# Fitting an antibody to a polar helix on GET1

A helix rich in charged and polar side chains is an awkward thing to grip. Its exposed groups are comfortable in water, and a binder that buries them must replace their hydrogen bonds while making use of what little greasy surface there is. Guided entry of tail-anchored proteins factor 1 (GET1) poses this problem to an antibody Fv.

The target: LSRVFQKDADQETEMRTEIQNMKMELSTVSMMDEFARYARLERKINKMTDQLKTLGKKCKHVQQDCR

The starting Fv: VH: QVQLQESGPGLVAPSQSLSITCTVSGFSLTSHNVNWVRQPPGKGLEWLGMIFKDGGTAYNSALKSRLSISKDNSKSQVFLKMNSLHTDDTARYYCARGGKAGLDYWGQGTTVTVSS VL: DIVLTQSPASLSASVGETVTITCRASGNIEDFLAWYQQKQGKSPQLLVYYASKLADGVPSRFSGSGSGTQYSLKINSLQPDDFGSYYCQHTLILPLTFGGGTKLEIK

Predicted structure:
């Protein structure tokens, strides 16, 4: 149980970091000049954000508070 | 197996331009960002800028009018160009891999001296 | 731009002591903070990322902590190999910045 929660917490950290890296890159892209690239990156961010929410719900179901 | 290696000119005159090449191996430039960092003799680390996996770039606010970062994914090379050099630009220049865990691999750095 | 203020700027300590280095951010960086060690004449090496996660191969006597604007690096049971310079760096928003560094010397 402890090892399983640690693995999920490590995965959560990696996902948060990757989302932040993508947000930083998105801030360098002009929607007016590069709309397709902007939209693609935004969709990646949204998809991983949804995956992170699913991981948080899974943690909550396994343990009352994964704080 | 992940390696980064900087190659630069060594000595450059003031007002000229600096070009440094970072050659990487053990990872793809399409899977990780690359950062440039410099360190003047006896001083701390200064972030210069980065190039993202998908080619976006960002720069240190104080230096951005003089900096340009580009890459060639197929050659596994990242390029730093700095214009209008001053003696204050004398430093060791590093490239470092960015990713999920900060700057996890660094080159050995290359010393650039700006002097007449 | 977010400014990182490290303290102390230099520190002398004996082998076996515990030391703490701090990094204060001018704005909330949401745990997006890394610590680096640089030994004399060498490239920096990553010690800690996301405020508290140890990089691979880093001894457990190193630990990172903090949140918001206040972060710390703690070194328990200081070893001779631990002296050198330590830098924090934030990775929340562009531009990225480093702290001014802390030089750790053996007493």
């Amino acid at each position: 149980l402890s090892r399983v929660f640690q693995k999920d917490a490590d995965q959560e950290t990696e996902m948060r970091t990757e989302i932040q890296n993508m947000k930083m890159e998105l801030s360098t892209v002009s929607m007016m000049d590069e709309f397709a690239r902007y939209a693609r990156l935004e969709r990646k961010i949204n998809k991983m954000t949804d995956q992170l929410k699913t991981l948080g719900k899974k943690c909550k179901h396994v343990q009352q508070d994964c704080r | 197996q992940v390696q980064l290696q900087e190659s630069g000119p060594g000595l450059v005159a003031p007002s000229q331009s600096l070009s440094i090449t970072c050659t990487v191996s053990g990872f793809s430039l399409t899977s990780h960002n690359v950062n440039w960092v410099r360190q003047p003799p006896g001083k701390g680390l200064e972030w210069l800028g980065m190039i993202f996996k998908d080619g976006g770039t960002a720069y240190n606010s104080a230096l951005k009018s003089r900096l340009s970062i580009s890459k060639d994914n197929s050659k596994s090379q990242v390029f730093l160009k700095m214009n209008s050099l001053h003696t204050d630009d004398t430093a060791r220049y590093y490239c470092a891999r960015g990713g999920k865990a900060g700057l996890d691999y660094w080159g050995q750095g290359t010393t650039v001296t700006v002097s007449s | 731009d977010i400014v990182l203020t490290q303290s102390p700027a230099s520190l002398s300590a004996s082998v076996g002591e515990t030391v703490t280095i701090t990094c204060r951010a001018s704005g909330n960086i949401e745990d997006f903070l890394a610590w680096y060690q640089q030994k004399q004449g060498k490239s920096p090496q990553l010690l800690v990322y996301y405020a508290s996660k140890l990089a691979d191969g880093v001894p457990s006597r190193f630990s990172g902590s903090g949140s918001g604007t206040q972060y710390s690096l703690k070194i328990n049971s200081l070893q001779p190999d631990d002296f050198g310079s330590y830098y924090c760096q934030h990775t929340l928003i562009l531009p990225l910045t480093f702290g001014g560094g802390t030089k750790l010397e053996i007493k």

Numbering runs sequentially along each chain, without an antibody numbering scheme. However plausible they look, all structures and binding effects here are predictions, not measurements.

At the start, the heavy chain lies against the target's Asn21, Met24 and Glu25, with a salt bridge to Glu18. The light chain covers Thr13, Arg16, Gln20 and Met24. Each mutant is compared with the template, the best design so far.

## 1. Heavy-chain K100N + light-chain L92F

With these swaps, binding is expected to increase over the starting template. Heavy-chain Lys100, in CDR-H3, only grazes the helix. The shorter, neutral Asn100 settles against the target's Thr17, Gln20, Asn21 and Met24 and hydrogen-bonds to the Asn21 backbone. Light-chain Phe92 keeps the leucine's contacts with Gln20.

Heavy-chain Asn33 also gains a hydrogen bond to Asn21, while heavy-chain Gly56 and Gly99 lose theirs to the target. The contacts point toward Asn100, but neither swap is tested alone. Both enter the template.

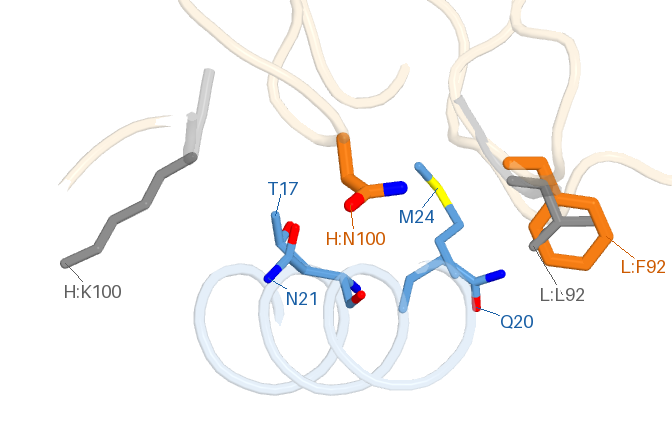
Heavy-chain K100N + light-chain L92F by target Thr17, Gln20, Asn21 and Met24, with the old binder laid onto the new pose (old side chains gray, new ones orange, target residues blue). Only one of the repeated predictions is pictured each time, with dashes for its possible hydrogen bonds; the description keeps to bonds found in a majority of the models.

## 2. Heavy-chain F52W + D54N + light-chain Y50F

This combination strongly destabilizes the modelled complex. In the template, heavy-chain Phe52 rests on the target's Met24 and Glu25, heavy-chain Asp54 sits near the like-charged Glu25, and light-chain Tyr50 covers Thr13. The swaps look conservative, but the mutant has no reliable placement, so we cannot tell which does the damage.

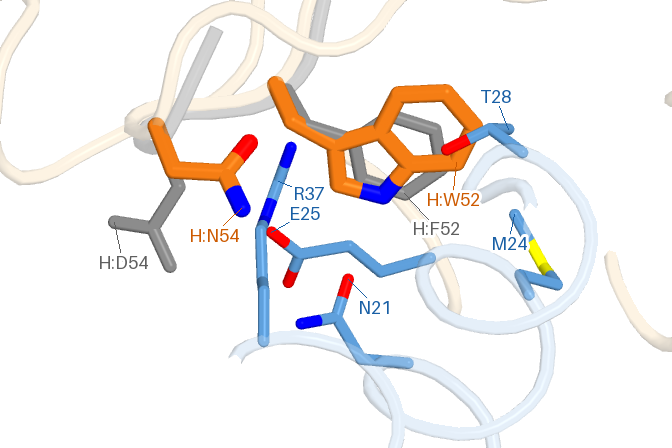
Heavy-chain F52W + D54N, laid onto the template's pose near target Met24, Glu25 and Arg37.

## 3. Heavy-chain G56Q + N100Q + light-chain F92Q

For this mutant, the interface is predicted to bind far worse, and no convincing arrangement emerges. Heavy-chain Gly56 is peripheral in the template, but heavy-chain Asn100 and light-chain Phe92 both press against the target's Gln20. Lengthening the amide or removing the ring could spoil that fit.

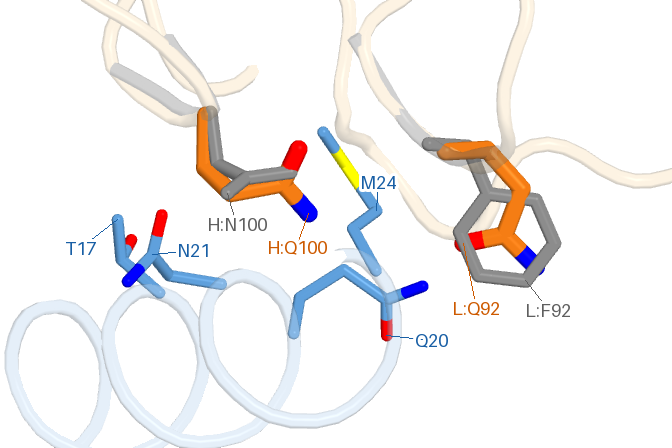
Heavy-chain N100Q + light-chain F92Q, laid onto the template's pose near target Gln20 and Asn21.

## 4. Light-chain L94G

Once L94G is introduced, binding is expected to decrease. Leu94 in CDR-L3 lies against the target's Met24, a natural pairing of hydrophobic side chains, and glycine hardly reaches it. Heavy-chain Asn100 loses Met24 too. New contacts, including a salt bridge from heavy-chain Asp54 to target Arg37, apparently cannot repay uncovering the methionine, so leucine stays.

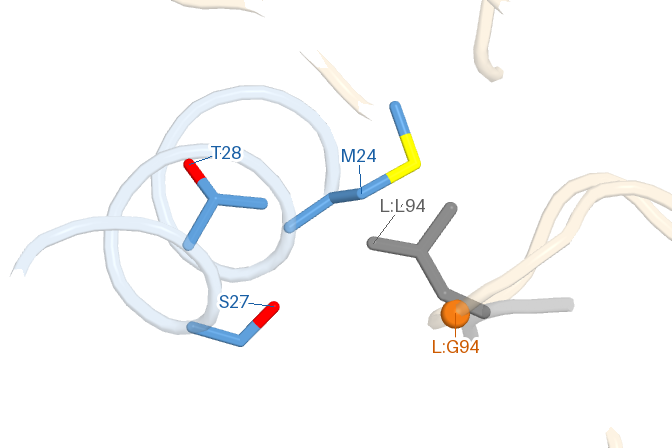
Light-chain L94G beside target Met24, Ser27 and Thr28.

## 5. Heavy-chain N33K + N100H

This pair sharply destabilizes the predicted complex, leaving no trustworthy pose. Both original asparagines hydrogen-bond to the target's Asn21. A long, charged lysine and a rigid histidine ring may be poor substitutes for small amides here, though their effects cannot be separated.

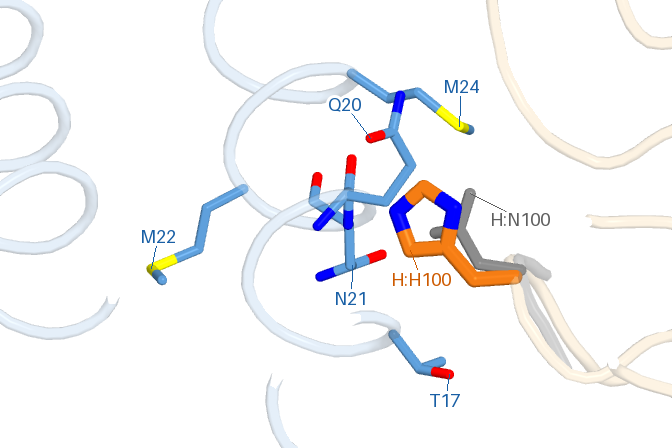
Heavy-chain N100H, laid onto the template's pose near target Thr17, Gln20, Asn21 and Met24.

## 6. Heavy-chain N100Y + light-chain Y50H + K53V

Here the interface is computed to bind much worse, with no dependable docking. Tyrosine may crowd the space that heavy-chain Asn100 fills. Meanwhile, both light-chain swaps alter residues touching the target's Thr13, and valine cannot make Lys53's salt bridge to target Asp10. Any of these could matter.

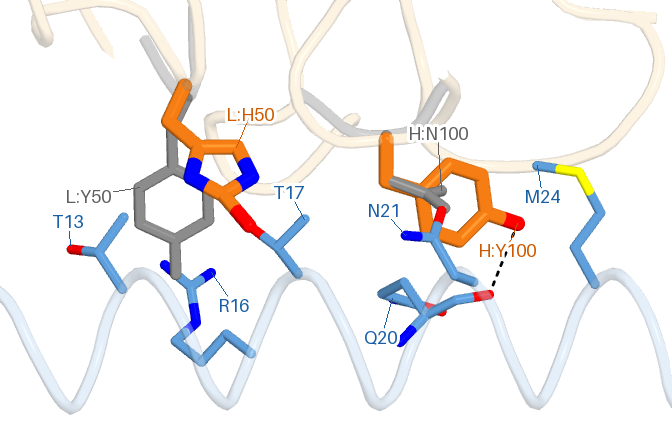
Heavy-chain N100Y + light-chain Y50H, with target Thr13, Arg16, Thr17 and Asn21.

## 7. Heavy-chain F52V + light-chain F32L + I93M

Binding is expected to fall far below the template's, and the Fv finds no credible position. Two rings disappear: heavy-chain Phe52 from the target's Met24 and Glu25, and light-chain Phe32 from Arg16, Thr17 and Gln20. Lost aromatic surface is a plausible cause, since light-chain Ile93 only skims the helix.

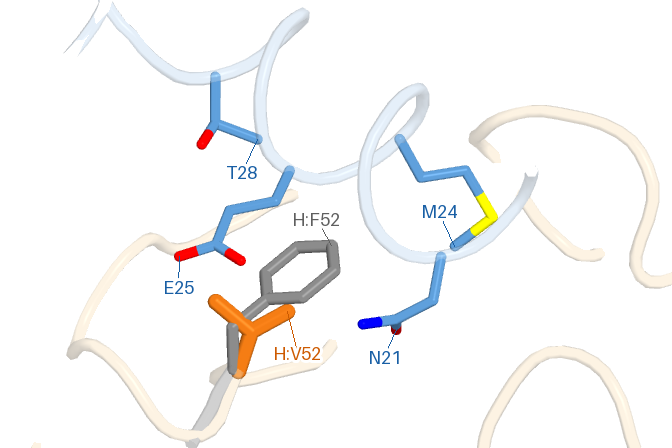
Heavy-chain F52V, laid onto the template's pose near target Met24 and Glu25.

## 8. Heavy-chain A101L + light-chain T91V

These swaps destabilize the modelled complex. Heavy-chain Leu101 reaches the target's Thr17, where alanine has no steady contact, while light-chain Val91 loses threonine's faint touch on Gln20 and Met24. This modest exchange does not explain the decline, and neither swap is kept.

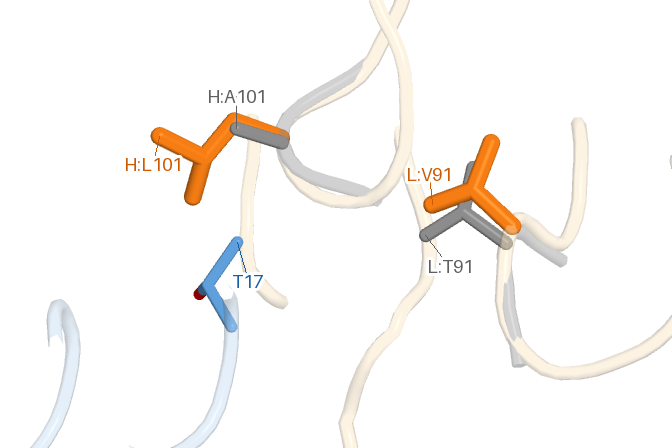
Heavy-chain A101L + light-chain T91V, with target Thr17.

## 9. Heavy-chain T57I + light-chain F32P

This mutant is predicted to bind about as well as the template, which stays in place. Heavy-chain residue 57 just brushes the target's Thr28 either way. Light-chain Pro32 gives up most of phenylalanine's contact with Arg16, Thr17 and Gln20.

The heavy chain may compensate: Gly56 regains a backbone hydrogen bond to Glu25, Phe52 reaches Asn21, and Asn100 moves its hydrogen bond to the Thr17 backbone. The ring at light-chain 32 seems dispensable, at least in this pairing.

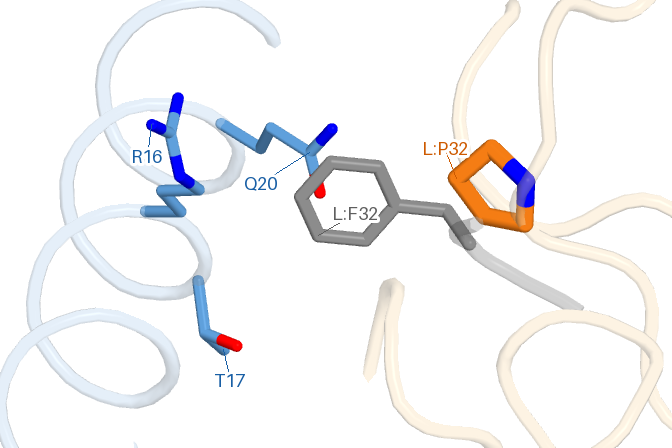
Light-chain F32P beside target Arg16, Thr17 and Gln20.

## 10. Heavy-chain F52W

With F52W alone, binding is expected to increase. Tryptophan keeps phenylalanine's hold on the target's Met24 and Glu25, extends to Thr28, and hydrogen-bonds to both the backbone and side chain of Asn21. An indole offers a broad face plus an NH donor, which probably suits this half-greasy, half-polar patch.

Heavy-chain Asp54 also bridges to target Arg37, though heavy-chain Asn100 leaves Met24. Trp52 joins the template. Mutant 2's predicted loss therefore seems to involve its other swaps, alone or in combination with this one.

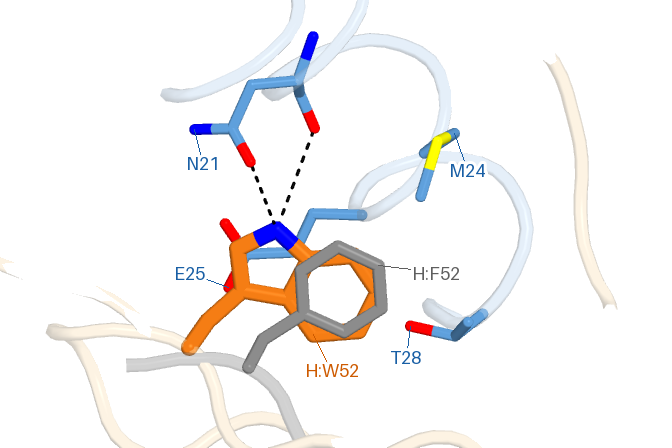
Heavy-chain F52W beside target Asn21, Met24, Glu25 and Thr28.

## 11. Heavy-chain H32Y

H32Y greatly destabilizes the computed complex, and the pose becomes uncertain. His32 in CDR-H1 has no steady contact with the target, so contacts offer no explanation. The larger ring might disturb the loop carrying heavy-chain Asn33.

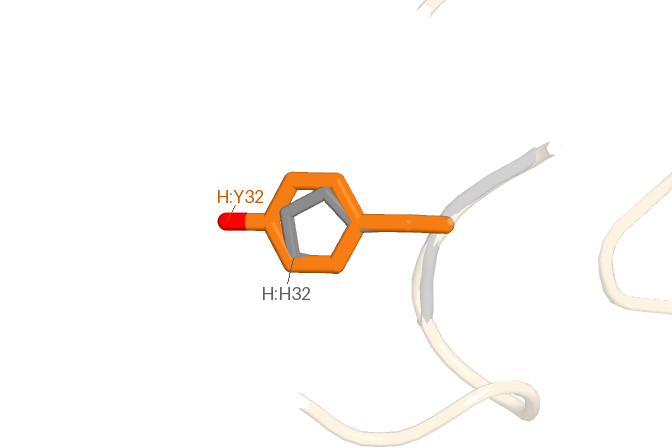
Heavy-chain H32Y, laid onto the template's pose, with no target residue close enough to draw.

## 12. Heavy-chain W52A

For W52A, the interface is predicted to bind far worse, with no reliable structure. A methyl group can neither span the target's Met24, Glu25 and Thr28 nor hydrogen-bond to Asn21. This single swap supports reading position 52 as an aromatic anchor.

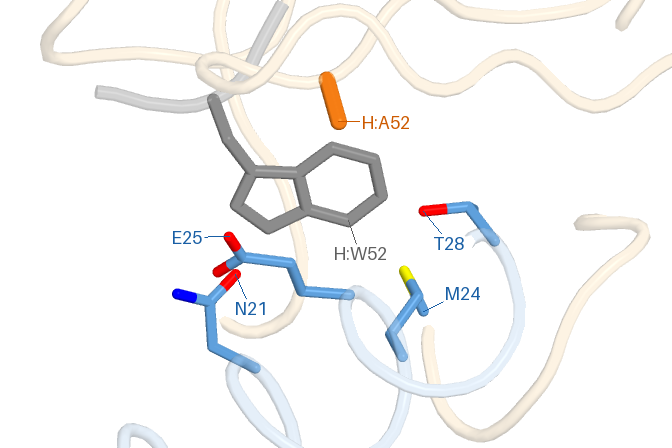
Heavy-chain W52A, with target Asn21, Met24, Glu25 and Thr28.

## 13. Heavy-chain G98Y + A101G

With these CDR-H3 swaps, binding is expected to decrease. In the template, Gly98 makes no steady contact and Ala101 touches the target's Thr17. The mutant docks differently: Tyr98 meets target Phe35 and hydrogen-bonds to Glu42, which Gly101 grazes. These contacts come with a different pose, so they do not simply add to the old interface.

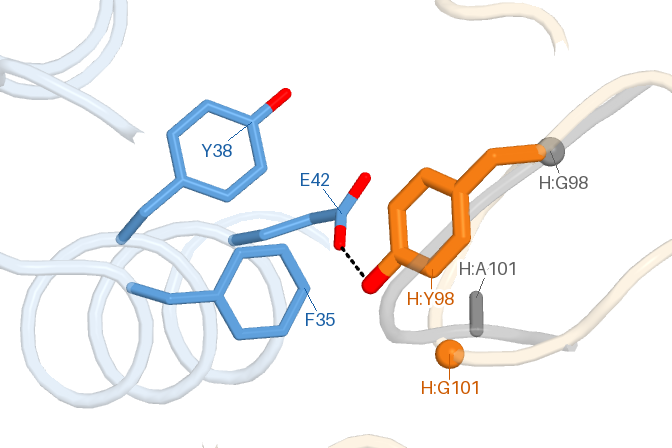
Heavy-chain G98Y + A101G near target Phe35, Tyr38 and Glu42, with the old binder laid onto the new pose.

## 14. Heavy-chain D54S + G98Y + light-chain P95S

This trio stabilizes the predicted complex. Heavy-chain Ser54 gives up aspartate's salt bridge to the target's Arg37, but replaces a like-charge encounter with Glu25 by a hydrogen bond. With heavy-chain Ala101 retained, Tyr98 now lies against target Asn21, while heavy-chain Asn100 releases Gln20 and Asn21. Light-chain residue 95 has no steady contact before or after.

Relieved repulsion and added ring contact are both plausible contributors, but neither is isolated. All three swaps carry forward.

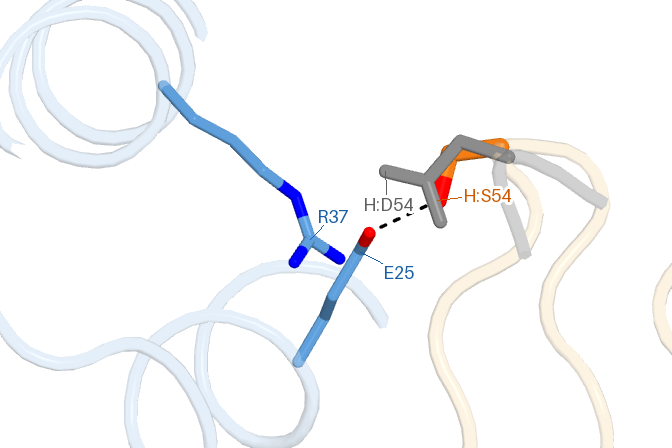
Heavy-chain D54S beside target Glu25 and Arg37.

## 15. Heavy-chain Y98R

For Y98R, the interface is computed to bind worse. Arginine still touches the target's Asn21 and even adds a hydrogen bond to the Thr17 backbone. The contacts alone do not explain the loss, but confining a flexible, charged side chain may cost more than that bond returns. Tyrosine stays.

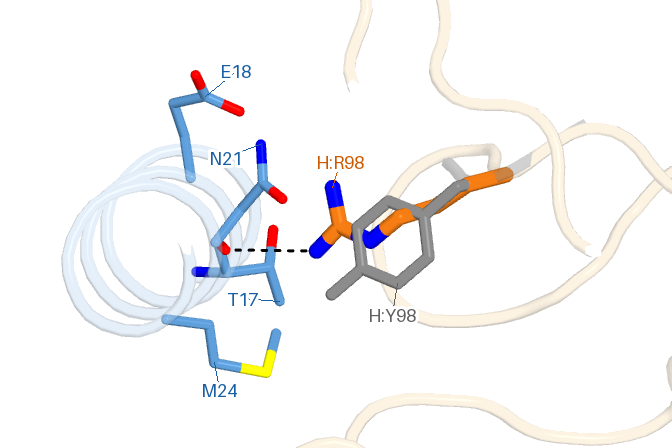
Heavy-chain Y98R beside target Thr17, Glu18, Asn21 and Met24.

## 16. Heavy-chain N33D + Y98L

With this pair, binding is expected to drop steeply. Both original residues engage the target's Asn21. In the shifted pose, Asp33 has no steady partner, Leu98 merely brushes target Arg43, and heavy-chain Trp52 loses its bond to the Asn21 backbone. Aspartate lacks asparagine's donor and brings negative charge toward an acidic helix, but the lost ring may matter too.

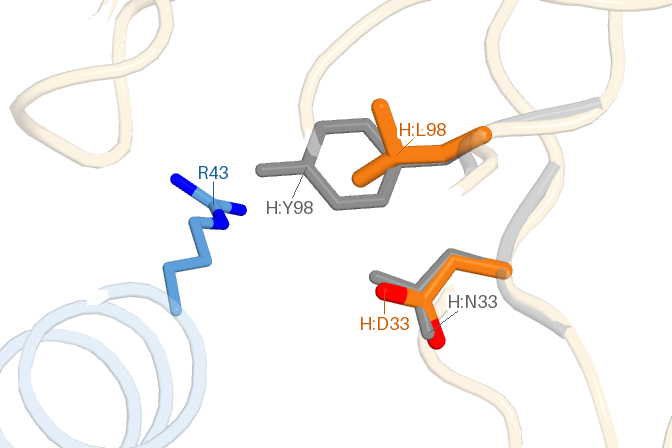
Heavy-chain N33D + Y98L near target Arg43, with the old binder laid onto the new pose.

## The final design

Mutant 14 is the best overall, carrying heavy-chain F52W + D54S + G98Y + K100N and light-chain L92F + P95S. It is predicted to bind far better than the starting Fv, with moderate confidence in the modelled interface.

Its sequence: VH: QVQLQESGPGLVAPSQSLSITCTVSGFSLTSHNVNWVRQPPGKGLEWLGMIWKSGGTAYNSALKSRLSISKDNSKSQVFLKMNSLHTDDTARYYCARYGNAGLDYWGQGTTVTVSS VL: DIVLTQSPASLSASVGETVTITCRASGNIEDFLAWYQQKQGKSPQLLVYYASKLADGVPSRFSGSGSGTQYSLKINSLQPDDFGSYYCQHTFILSLTFGGGTKLEIK

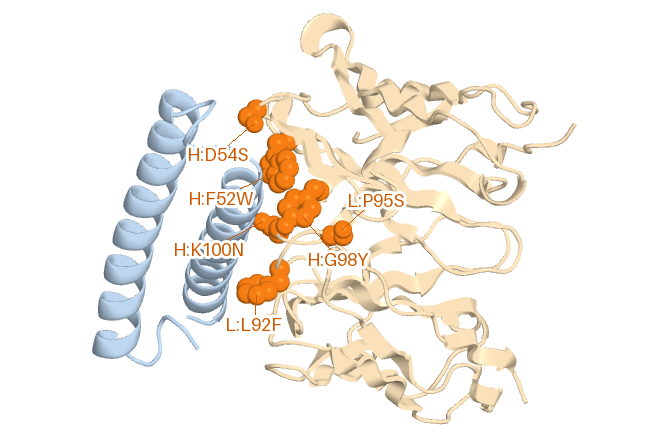
The final complex, with the target pale blue, the binder pale orange and side chains that differ from the start as orange spheres.

## What this target wants

The predictions favor an interface centered on the target's Asn21 and Met24. The clearest preference is tryptophan at heavy-chain 52, which serves both. Around Asn21, they favor a neutral amide at heavy-chain 33 and tyrosine over arginine at 98. Met24 calls for hydrophobic cover, supplied by light-chain Leu94 and Leu96.

At the acidic edge, the favored design offers heavy-chain Lys53 to Glu18 and a neutral hydroxyl, heavy-chain Ser54, to Glu25. Light-chain Tyr49, Tyr50, Phe32 and Phe92 cover the stretch from Thr13 to Gln20. Heavy-chain Asn100 ends up against Glu14, and every larger replacement fares badly in the models, though always alongside other swaps.

The predictions argue against stripping the side chain from heavy-chain 52 or light-chain 94, putting tyrosine at heavy-chain 32, or changing several of Asn21's partners at once. They also caution against judging a swap by one new contact, since it can arrive with a weaker modelled complex.